# Editing a helical minibinder against an Oscillatoriales SH3b domain-containing protein

Target sequence: MTLTATPAFGQQQCNTFVIYDPNDTSVNVRTAPNGNVIRGIPNGSKTSVTGEQQGWYKVTFDSRFDDITGFMKKELLWRSTRRYAMDSKDTFVNLRESPEGRVIRQVRNGTPLTVLEGNTNQWAKVRLENGSGTVGYMYNSLIADPSCDSN

Starting binder, 85 residues: MSEEKVPLVVILLDEFFEKEDELKKMSKEERKKALLSNPSFKELKEKLSEEQVESIINEVQEIKPGNSDVVPDLAQVLQKVLKSQ

Predicted starting complex, target first:
């Protein structure tokens, strides 16, 4: 997913990320890319990404972490994977076996999805959260983010 | 392009963020049920021994409610078990 620059200024907040470093219990927030450490943030916390600068995301926290802002390494932040199928021009979204491949299922609008990979391209690999657990590919444009709905 | 797979632990934590406030109020048995019914945890269990799964369940049940952030506590429990392999 390519982030739109500074979407938080008068725009819907769609940039929620989960903080996770498999090799540590926390991830540092810094004053600048590769700058001084402000503090560590525990794994499993969430943050809003408001921009990026090379290998770093600019992040903001709520009052839980004193409303700090700073920079964190991109590879230790993971955009929320919670989505749902939504084709505004139809009642379903095709789930395909591969990008541009054979349709294996028609998935009703509103079906919960988890993005497993590839959310920065035209195609995302998704898992259906309707009990089946079926994995396949959908157009990114037909995958909606519920955090964008709650404005 | 960023085609990297999202770690299963991240997916699990993200799923629990939506019910963070409810998780803080859950009893030990309710937390166990919430964990065991979670699709990402069901998948994670396939990669773990029965002993590791029981350890995770026991530690999740012991997470204290209140002001602590229950999702970061869950992340620490998962990470501890996964690192002890």
């Amino acid at each position: 997913m390519t982030l739109t620059a500074t979407p938080a200024f008068g725009q819907q907040q769609c940039n929620t990320f989960v903080i996770y470093d498999p090799n540590d219990t926390s991830v540092n927030v810094r004053t600048a890319p590769n700058g001084n450490v402000i503090r560590g943030i525990p794994n499993g916390s969430k943050t809003s990404v408001t921009g990026e600068q090379q290998g770093w995301y600019k992040v903001t926290f709520d009052s839980r972490f004193d409303d700090i802002t700073g920079f964190m390494k991109k590879e230790l932040l993971w955009r929320s994977t919670r989505r749902y199928a939504m084709d505004s021009k139809d009642t379903f979204v095709n789930l395909r076996e591969s990008p541009e491949g054979r349709v294996i299922r028609q998935v009703r609008n509103g079906t919960p999805l988890t993005v497993l990979e590839g959310n920065t391209n035209q195609w995302a690999k998704v898992r259906l959260e309707n009990g089946s657990g079926t994995v396949g590919y959908m157009y990114n444009s037909l995958i909606a983010d519920p955090s964008c709905d709650s404005n | 392009m960023s085609e990297e797979k999202v770690p299963l632990v991240v997916i699990l934590l993200d799923e629990f963020f939506e019910k963070e406030d409810e998780l803080k109020k859950m009893s030990k048995e309710e937390r166990k049920k919430a964990l065991l019914s979670n699709p990402s945890f069901k998948e994670l269990k396939e990669k773990l021994s029965e002993e590791q799964v029981e350890s995770i369940i026991n530690e999740v049940q012991e997470i204290k409610p209140g002001n602590s952030d229950v999702v970061p506590d869950l992340a620490q429990v998962l990470q501890k078990v996964l690192k002890s392999q």

The target was an SH3b domain-containing protein from Oscillatoriales, or possibly one domain of it. In the starting model, binder helix 1 lay across target V18, Y20 and W78 and reached the basic R82 and R127. Helix 3 also met R127, while helix 5 faced the target loops around P22 and N43.

All structures and binding effects described here were computed, and none was measured. Each candidate was made from, and compared with, the best design up to that point, called the parent.

## E to R at position 3, V to I at position 9, E to L at position 15, P to N at position 39

In helix 1, E3 hydrogen-bonded to target N121, V9 rested on target Y20, and E15 formed a salt bridge with target R127. P39 in helix 3 grazed target R127 and E129.

On a quick computational pass, these edits seemed to hurt binding, and the parent was kept. R3 bonded to the target backbone at K74 and L77, while I9, L15 and N39 lay against target Y20, R82 and R127, respectively. Losing the E15 salt bridge may have outweighed these contacts, although no edit was isolated here.

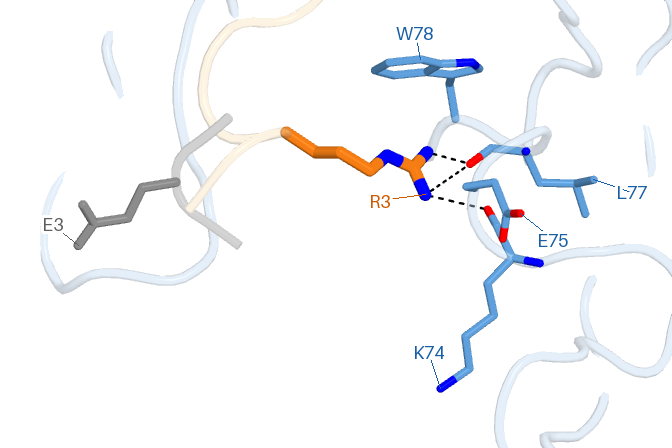
E to R at position 3 near target K74, E75, L77 and W78, with the old binder overlaid on the new pose (old side chain gray, new orange, target residues blue). The close-ups each come from a single predicted structure, whose polar contacts are dashed; the text counts only contacts that most of the models share.

## L to H at position 13, E to K at position 18

L13 in helix 1 packed against target Y20, and E18 paired with target R82.

Computationally, this candidate bound far less favorably than the parent and had no reliable pose. Histidine made a hydrophobic contact more polar, and lysine put a positive charge near an arginine. Either could have been responsible.

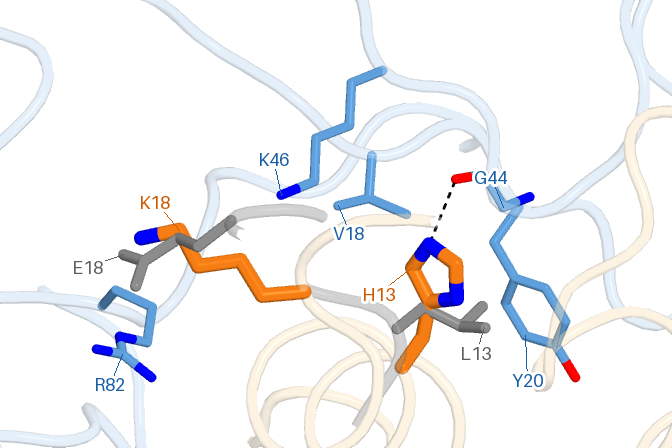
L to H at position 13 and E to K at position 18, with target V18, Y20, K46 and R82.

## S to T at position 2, E to Y at position 4, I to Y at position 11, E to W at position 18

Near the binder's N terminus, S2 brushed target G118 and T120, and E4 brushed target L116 and E117. Further along helix 1, I11 contacted target L116 and E18 paired with target R82.

The predicted effect on binding was strongly unfavorable. The binder could not be placed with confidence, so crowding by aromatic rings and loss of the salt bridge remained only possible causes.

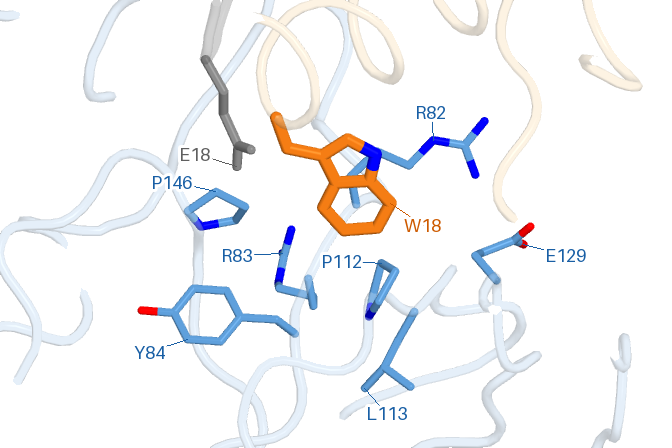
E to W at position 18, with target R82, R83, Y84 and E129.

## I to V at position 57

I57 in helix 4 made no consistent contact with the target.

For this candidate, predicted affinity stayed about level, and the edit was not carried forward. Valine also made no lasting contact, so trimming one carbon away from the interface probably mattered little.

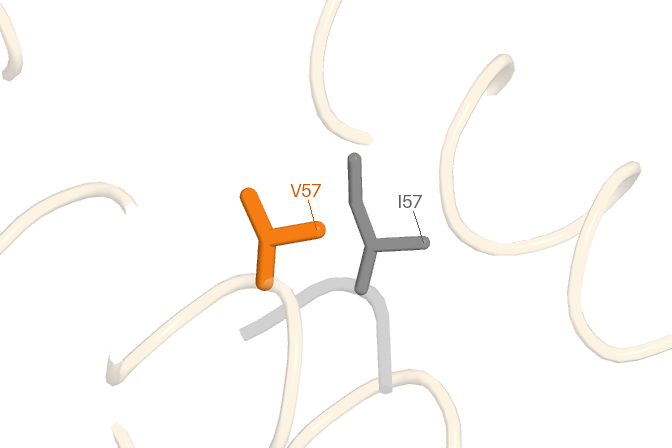
I to V at position 57, with no target residue near enough to draw.

## D to R at position 14, D to T at position 69

D14 in helix 1 lay against target V18 and hydrogen-bonded to target S80 and T81. D69, in a binder loop, formed a salt bridge with target R64.

Once these edits were introduced, the modelled interaction weakened sharply, leaving no dependable pose. A long, positive arginine probably could not replace a short hydrogen-bond acceptor, though removing the D69 charge may also have contributed.

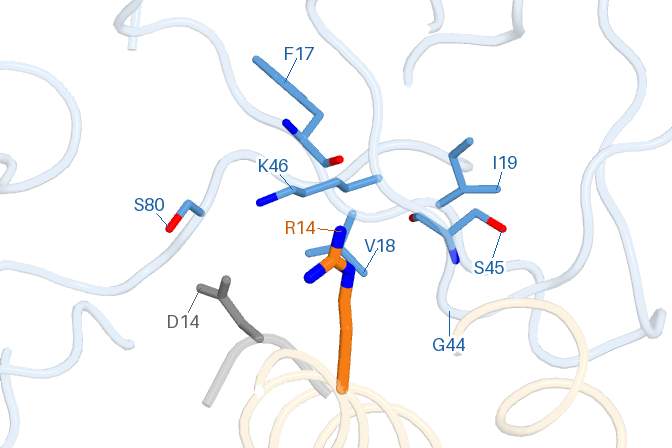
D to R at position 14, overlaid on the parent's pose, with target V18, K46 and S80.

## M to L at position 1, E to L at position 3, K to N at position 5, V to F at position 6

At the binder's N terminus, M1, E3 and K5 contacted target T120, N121 and E117, respectively. V6 touched target T81 and shared a backbone hydrogen bond with target L116.

A quick prediction suggested that these edits badly hurt binding. Phenylalanine may have been too bulky, but without a trustworthy pose the cause remained unresolved.

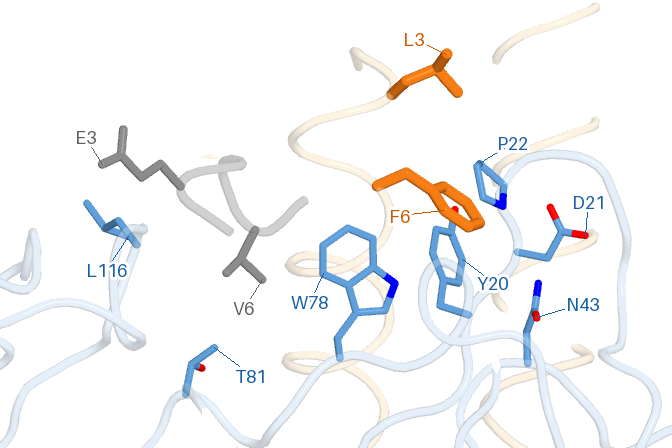
V to F at position 6 and E to L at position 3, overlaid on the parent's pose, with target Y20, W78, T81 and L116.

## V to M at position 10, E to Q at position 15

V10 in helix 1 nestled among target V18, Y20 and W78. E15 paired with target R127 but also lay near the like-charged target E129.

In the computation, this candidate compared very poorly with the parent, and its placement was uncertain. The hydrophobic patch may have suited a compact valine better than a long methionine, and glutamine could not retain the salt bridge.

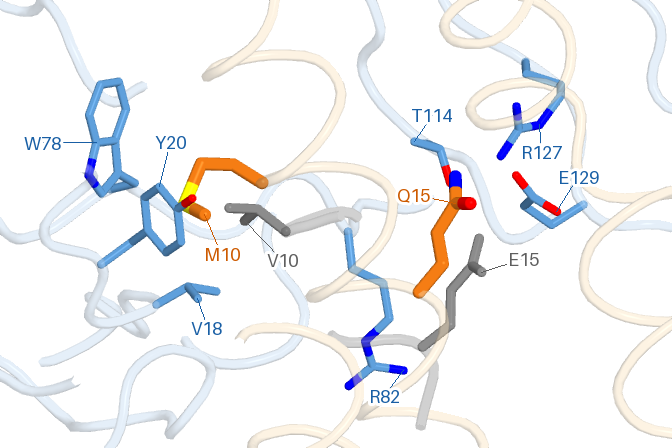
V to M at position 10 and E to Q at position 15, with target V18, Y20, W78 and R127.

## P to V at position 7, V to A at position 71, A to Q at position 75, Q to T at position 79

P7 in helix 1 rested on target W78. In helix 5, V71 and A75 touched target G44 and N43, respectively, while Q79 hydrogen-bonded to N43 and the target backbone at D21, P22 and D24.

The computed effect was highly unfavorable, and no credible pose emerged. Threonine may have been too short to reach the loop backbone, or the other edits may have disturbed close packing.

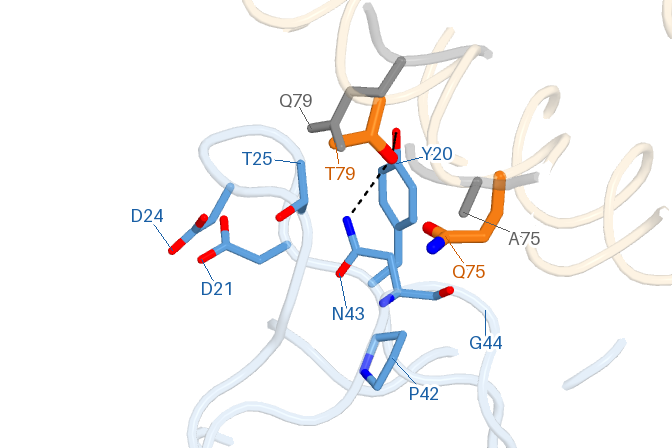
Q to T at position 79 and A to Q at position 75, with target D21, D24, N43 and G44.

## I to L at position 11, P to Q at position 72

I11 in helix 1 contacted target L116, and P72 in helix 5 skimmed target P42 through S45.

Modelled affinity remained close to that of the parent, which was retained. L11 added target T81, and Q72 met target P42 and hydrogen-bonded to target S45. These gains were perhaps offset by losing the binder's D69 salt bridge and part of its Q79 hydrogen bonding.

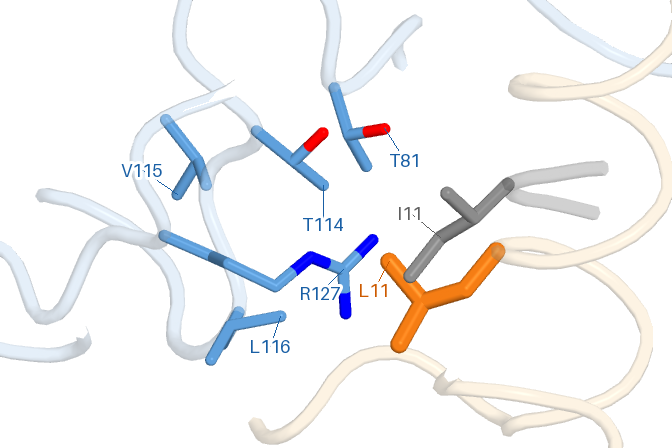
I to L at position 11, with target T81, T114 and L116.

## E to Q at position 18, S to D at position 40

E18 in helix 1 formed a salt bridge with target R82, and S40 in helix 3 hydrogen-bonded to target R127.

With these edits in place, the predicted interaction weakened greatly and the pose was unresolved. Aspartate could in principle have paired with R127, but a poor fit there or the missing charge at position 18 may have dominated.

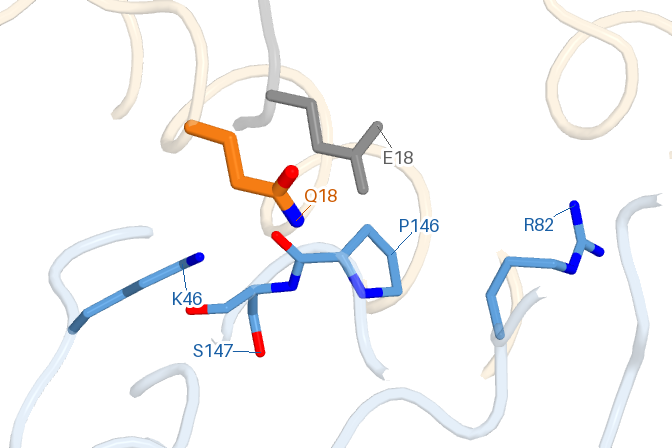
E to Q at position 18, with target K46 and R82.

## M to Y at position 1, V to I at position 10

The terminal M1 touched target T120, and V10 in helix 1 occupied the target's V18, Y20 and W78 patch.

At first pass, the edits seemed to hurt predicted binding. I10 kept the same partners, but Y1 lay on target P22, and binder V6 moved to target Y20 and W78, losing its backbone bond. These contacts did not clearly explain the decline.

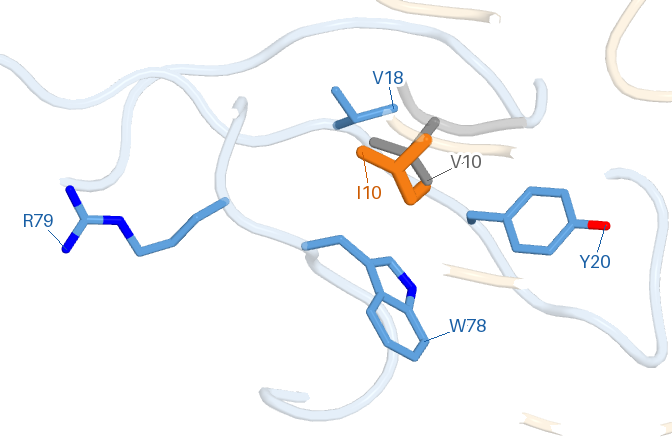
V to I at position 10, with target V18, Y20 and W78.

## E to S at position 15, E to W at position 18, V to S at position 71, Q to K at position 79

In helix 1, E15 and E18 paired with target R127 and R82. In helix 5, V71 touched target G44 and Q79 bonded to the target loop around P22.

Computationally, this candidate bound much less favorably than the parent, with no well-defined pose. Removing two acids and adding a lysine plausibly suited the basic site poorly, though individual effects could not be separated.

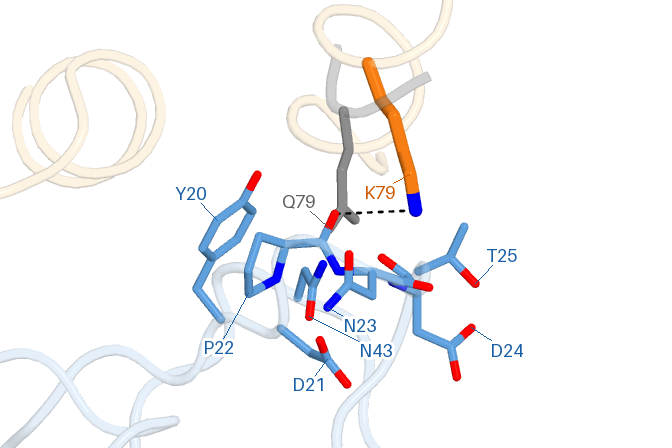
Q to K at position 79, with target D21, P22, D24 and N43.

## P to L at position 7, Q to K at position 76

In the parent, still the starting design, P7 in helix 1 lay against target W78. Q76 in helix 5 had no regular partner.

The predicted effect was favorable, and this candidate became the parent. K76 reached target T25, whereas L7 made no persistent contact. Binder V6 left target T81 and L116 for Y20, P22 and W78. The lysine contact or a more regular helix without proline may have helped. The V6 shift alone was an unlikely explanation, since a similar one had accompanied the edits at positions 1 and 10.

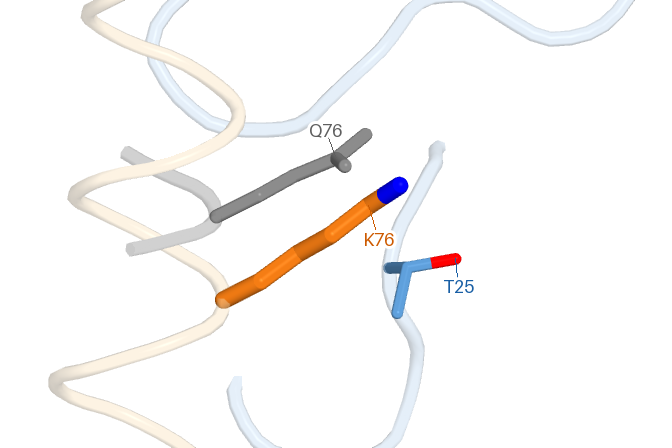
Q to K at position 76, with target T25.

## P to N at position 39

In the new parent, P39 in helix 3 leaned on target R127.

Predicted affinity rose, and the edit was carried forward. N39 kept that contact and added a hydrogen bond to target E129, which proline could not donate. Binder E18 also gained a salt bridge with target K46. These polar contacts probably helped. The same edit had appeared in the first candidate without the E129 bond, where the accompanying edits or the different parent may have masked its benefit.

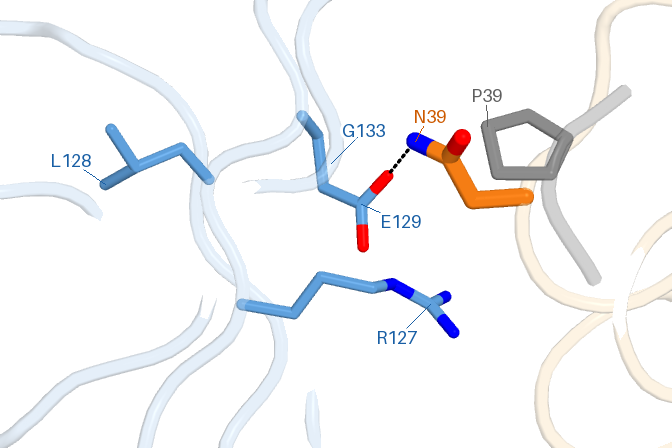
P to N at position 39, with target R127, L128 and E129.

## I to E at position 11

I11 in helix 1 now packed against target T114.

Once glutamate was introduced, the modelled interaction weakened, and the edit was dropped. E11 formed a salt bridge with target R127, but binder E15 switched from R127 to target R82. The new charge pairing apparently did not repay the lost nonpolar packing.

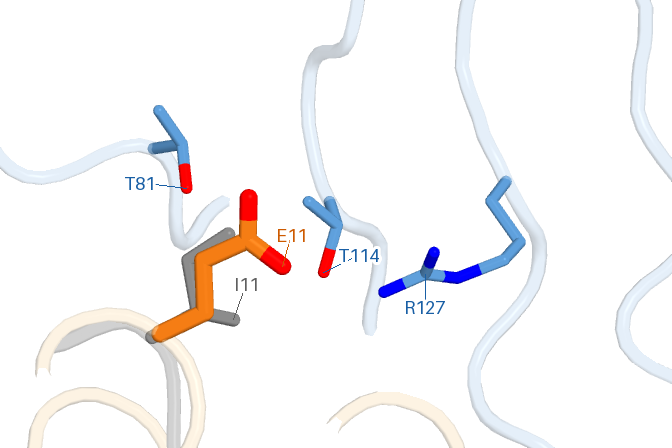
I to E at position 11, with target T81, T114 and R127.

## F to A at position 17, E to D at position 18, K to I at position 19, Q to N at position 79

In helix 1, F17 contacted target S45, K46 and R64, E18 bridged target K46 and R82, and K19 had no stable partner. Q79 in helix 5 bonded to the target backbone at D21, P22 and D24.

On a quick computational pass, these edits seemed to help binding, and all were kept. A17 only grazed the target, I19 stayed clear, and D18 preserved both salt bridges. N79 retained the backbone bonds and added packing and a hydrogen bond with target Y20. Shorter side chains may have allowed a closer fit, but no single edit could be credited.

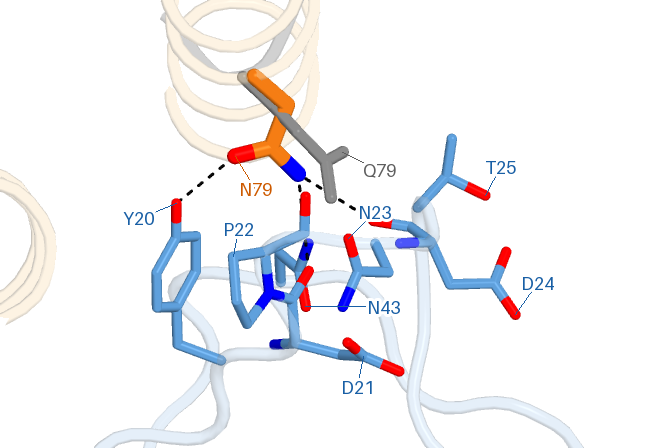
Q to N at position 79, with target Y20, D21, P22 and D24.

## The final design and what the predictions favored

The best design carried L7, A17, D18, I19, N39, K76 and N79. It was predicted to bind far better than the starting binder, through a confidently modelled interface.

Final sequence: MSEEKVLLVVILLDEFADIEDELKKMSKEERKKALLSNNSFKELKEKLSEEQVESIINEVQEIKPGNSDVVPDLAKVLNKVLKSQ

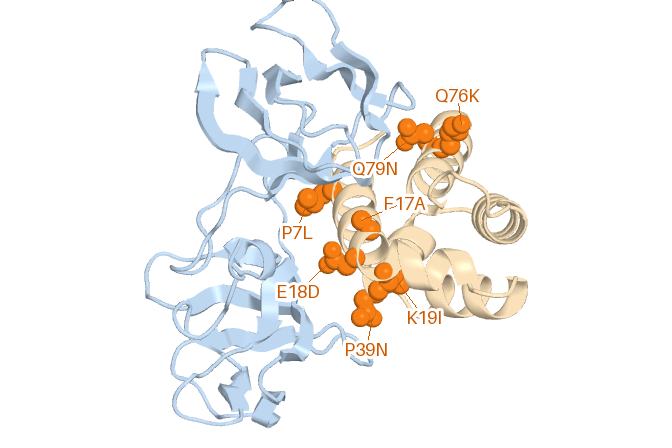
The final complex, with the target pale blue, the binder pale orange and side chains that differ from the start as orange spheres.

The predictions favored an aliphatic face on binder helix 1, with V6, V9, V10 and L13 covering the patch around target Y20 and W78, and a nonpolar residue at position 11. Beside it, they favored acids at positions 14 and 18, facing target K46, S80 and R82. In helix 3, polar N39 and S40 and acidic E43 engaged target R127, with N39 also bonding to target E129. In helix 5, compact V71, P72 and A75 covered target P42 through G44, K76 met target T25, and an amide at position 79 bonded to the target's loop backbone.

The clearest edit to avoid was an acid at position 11, even though it formed a salt bridge. Candidates that enlarged positions 6 or 10, removed the acid at 14, 15 or 18, or lost the amide at 79 also had weaker predicted binding, although those edits were only tested in combination with others.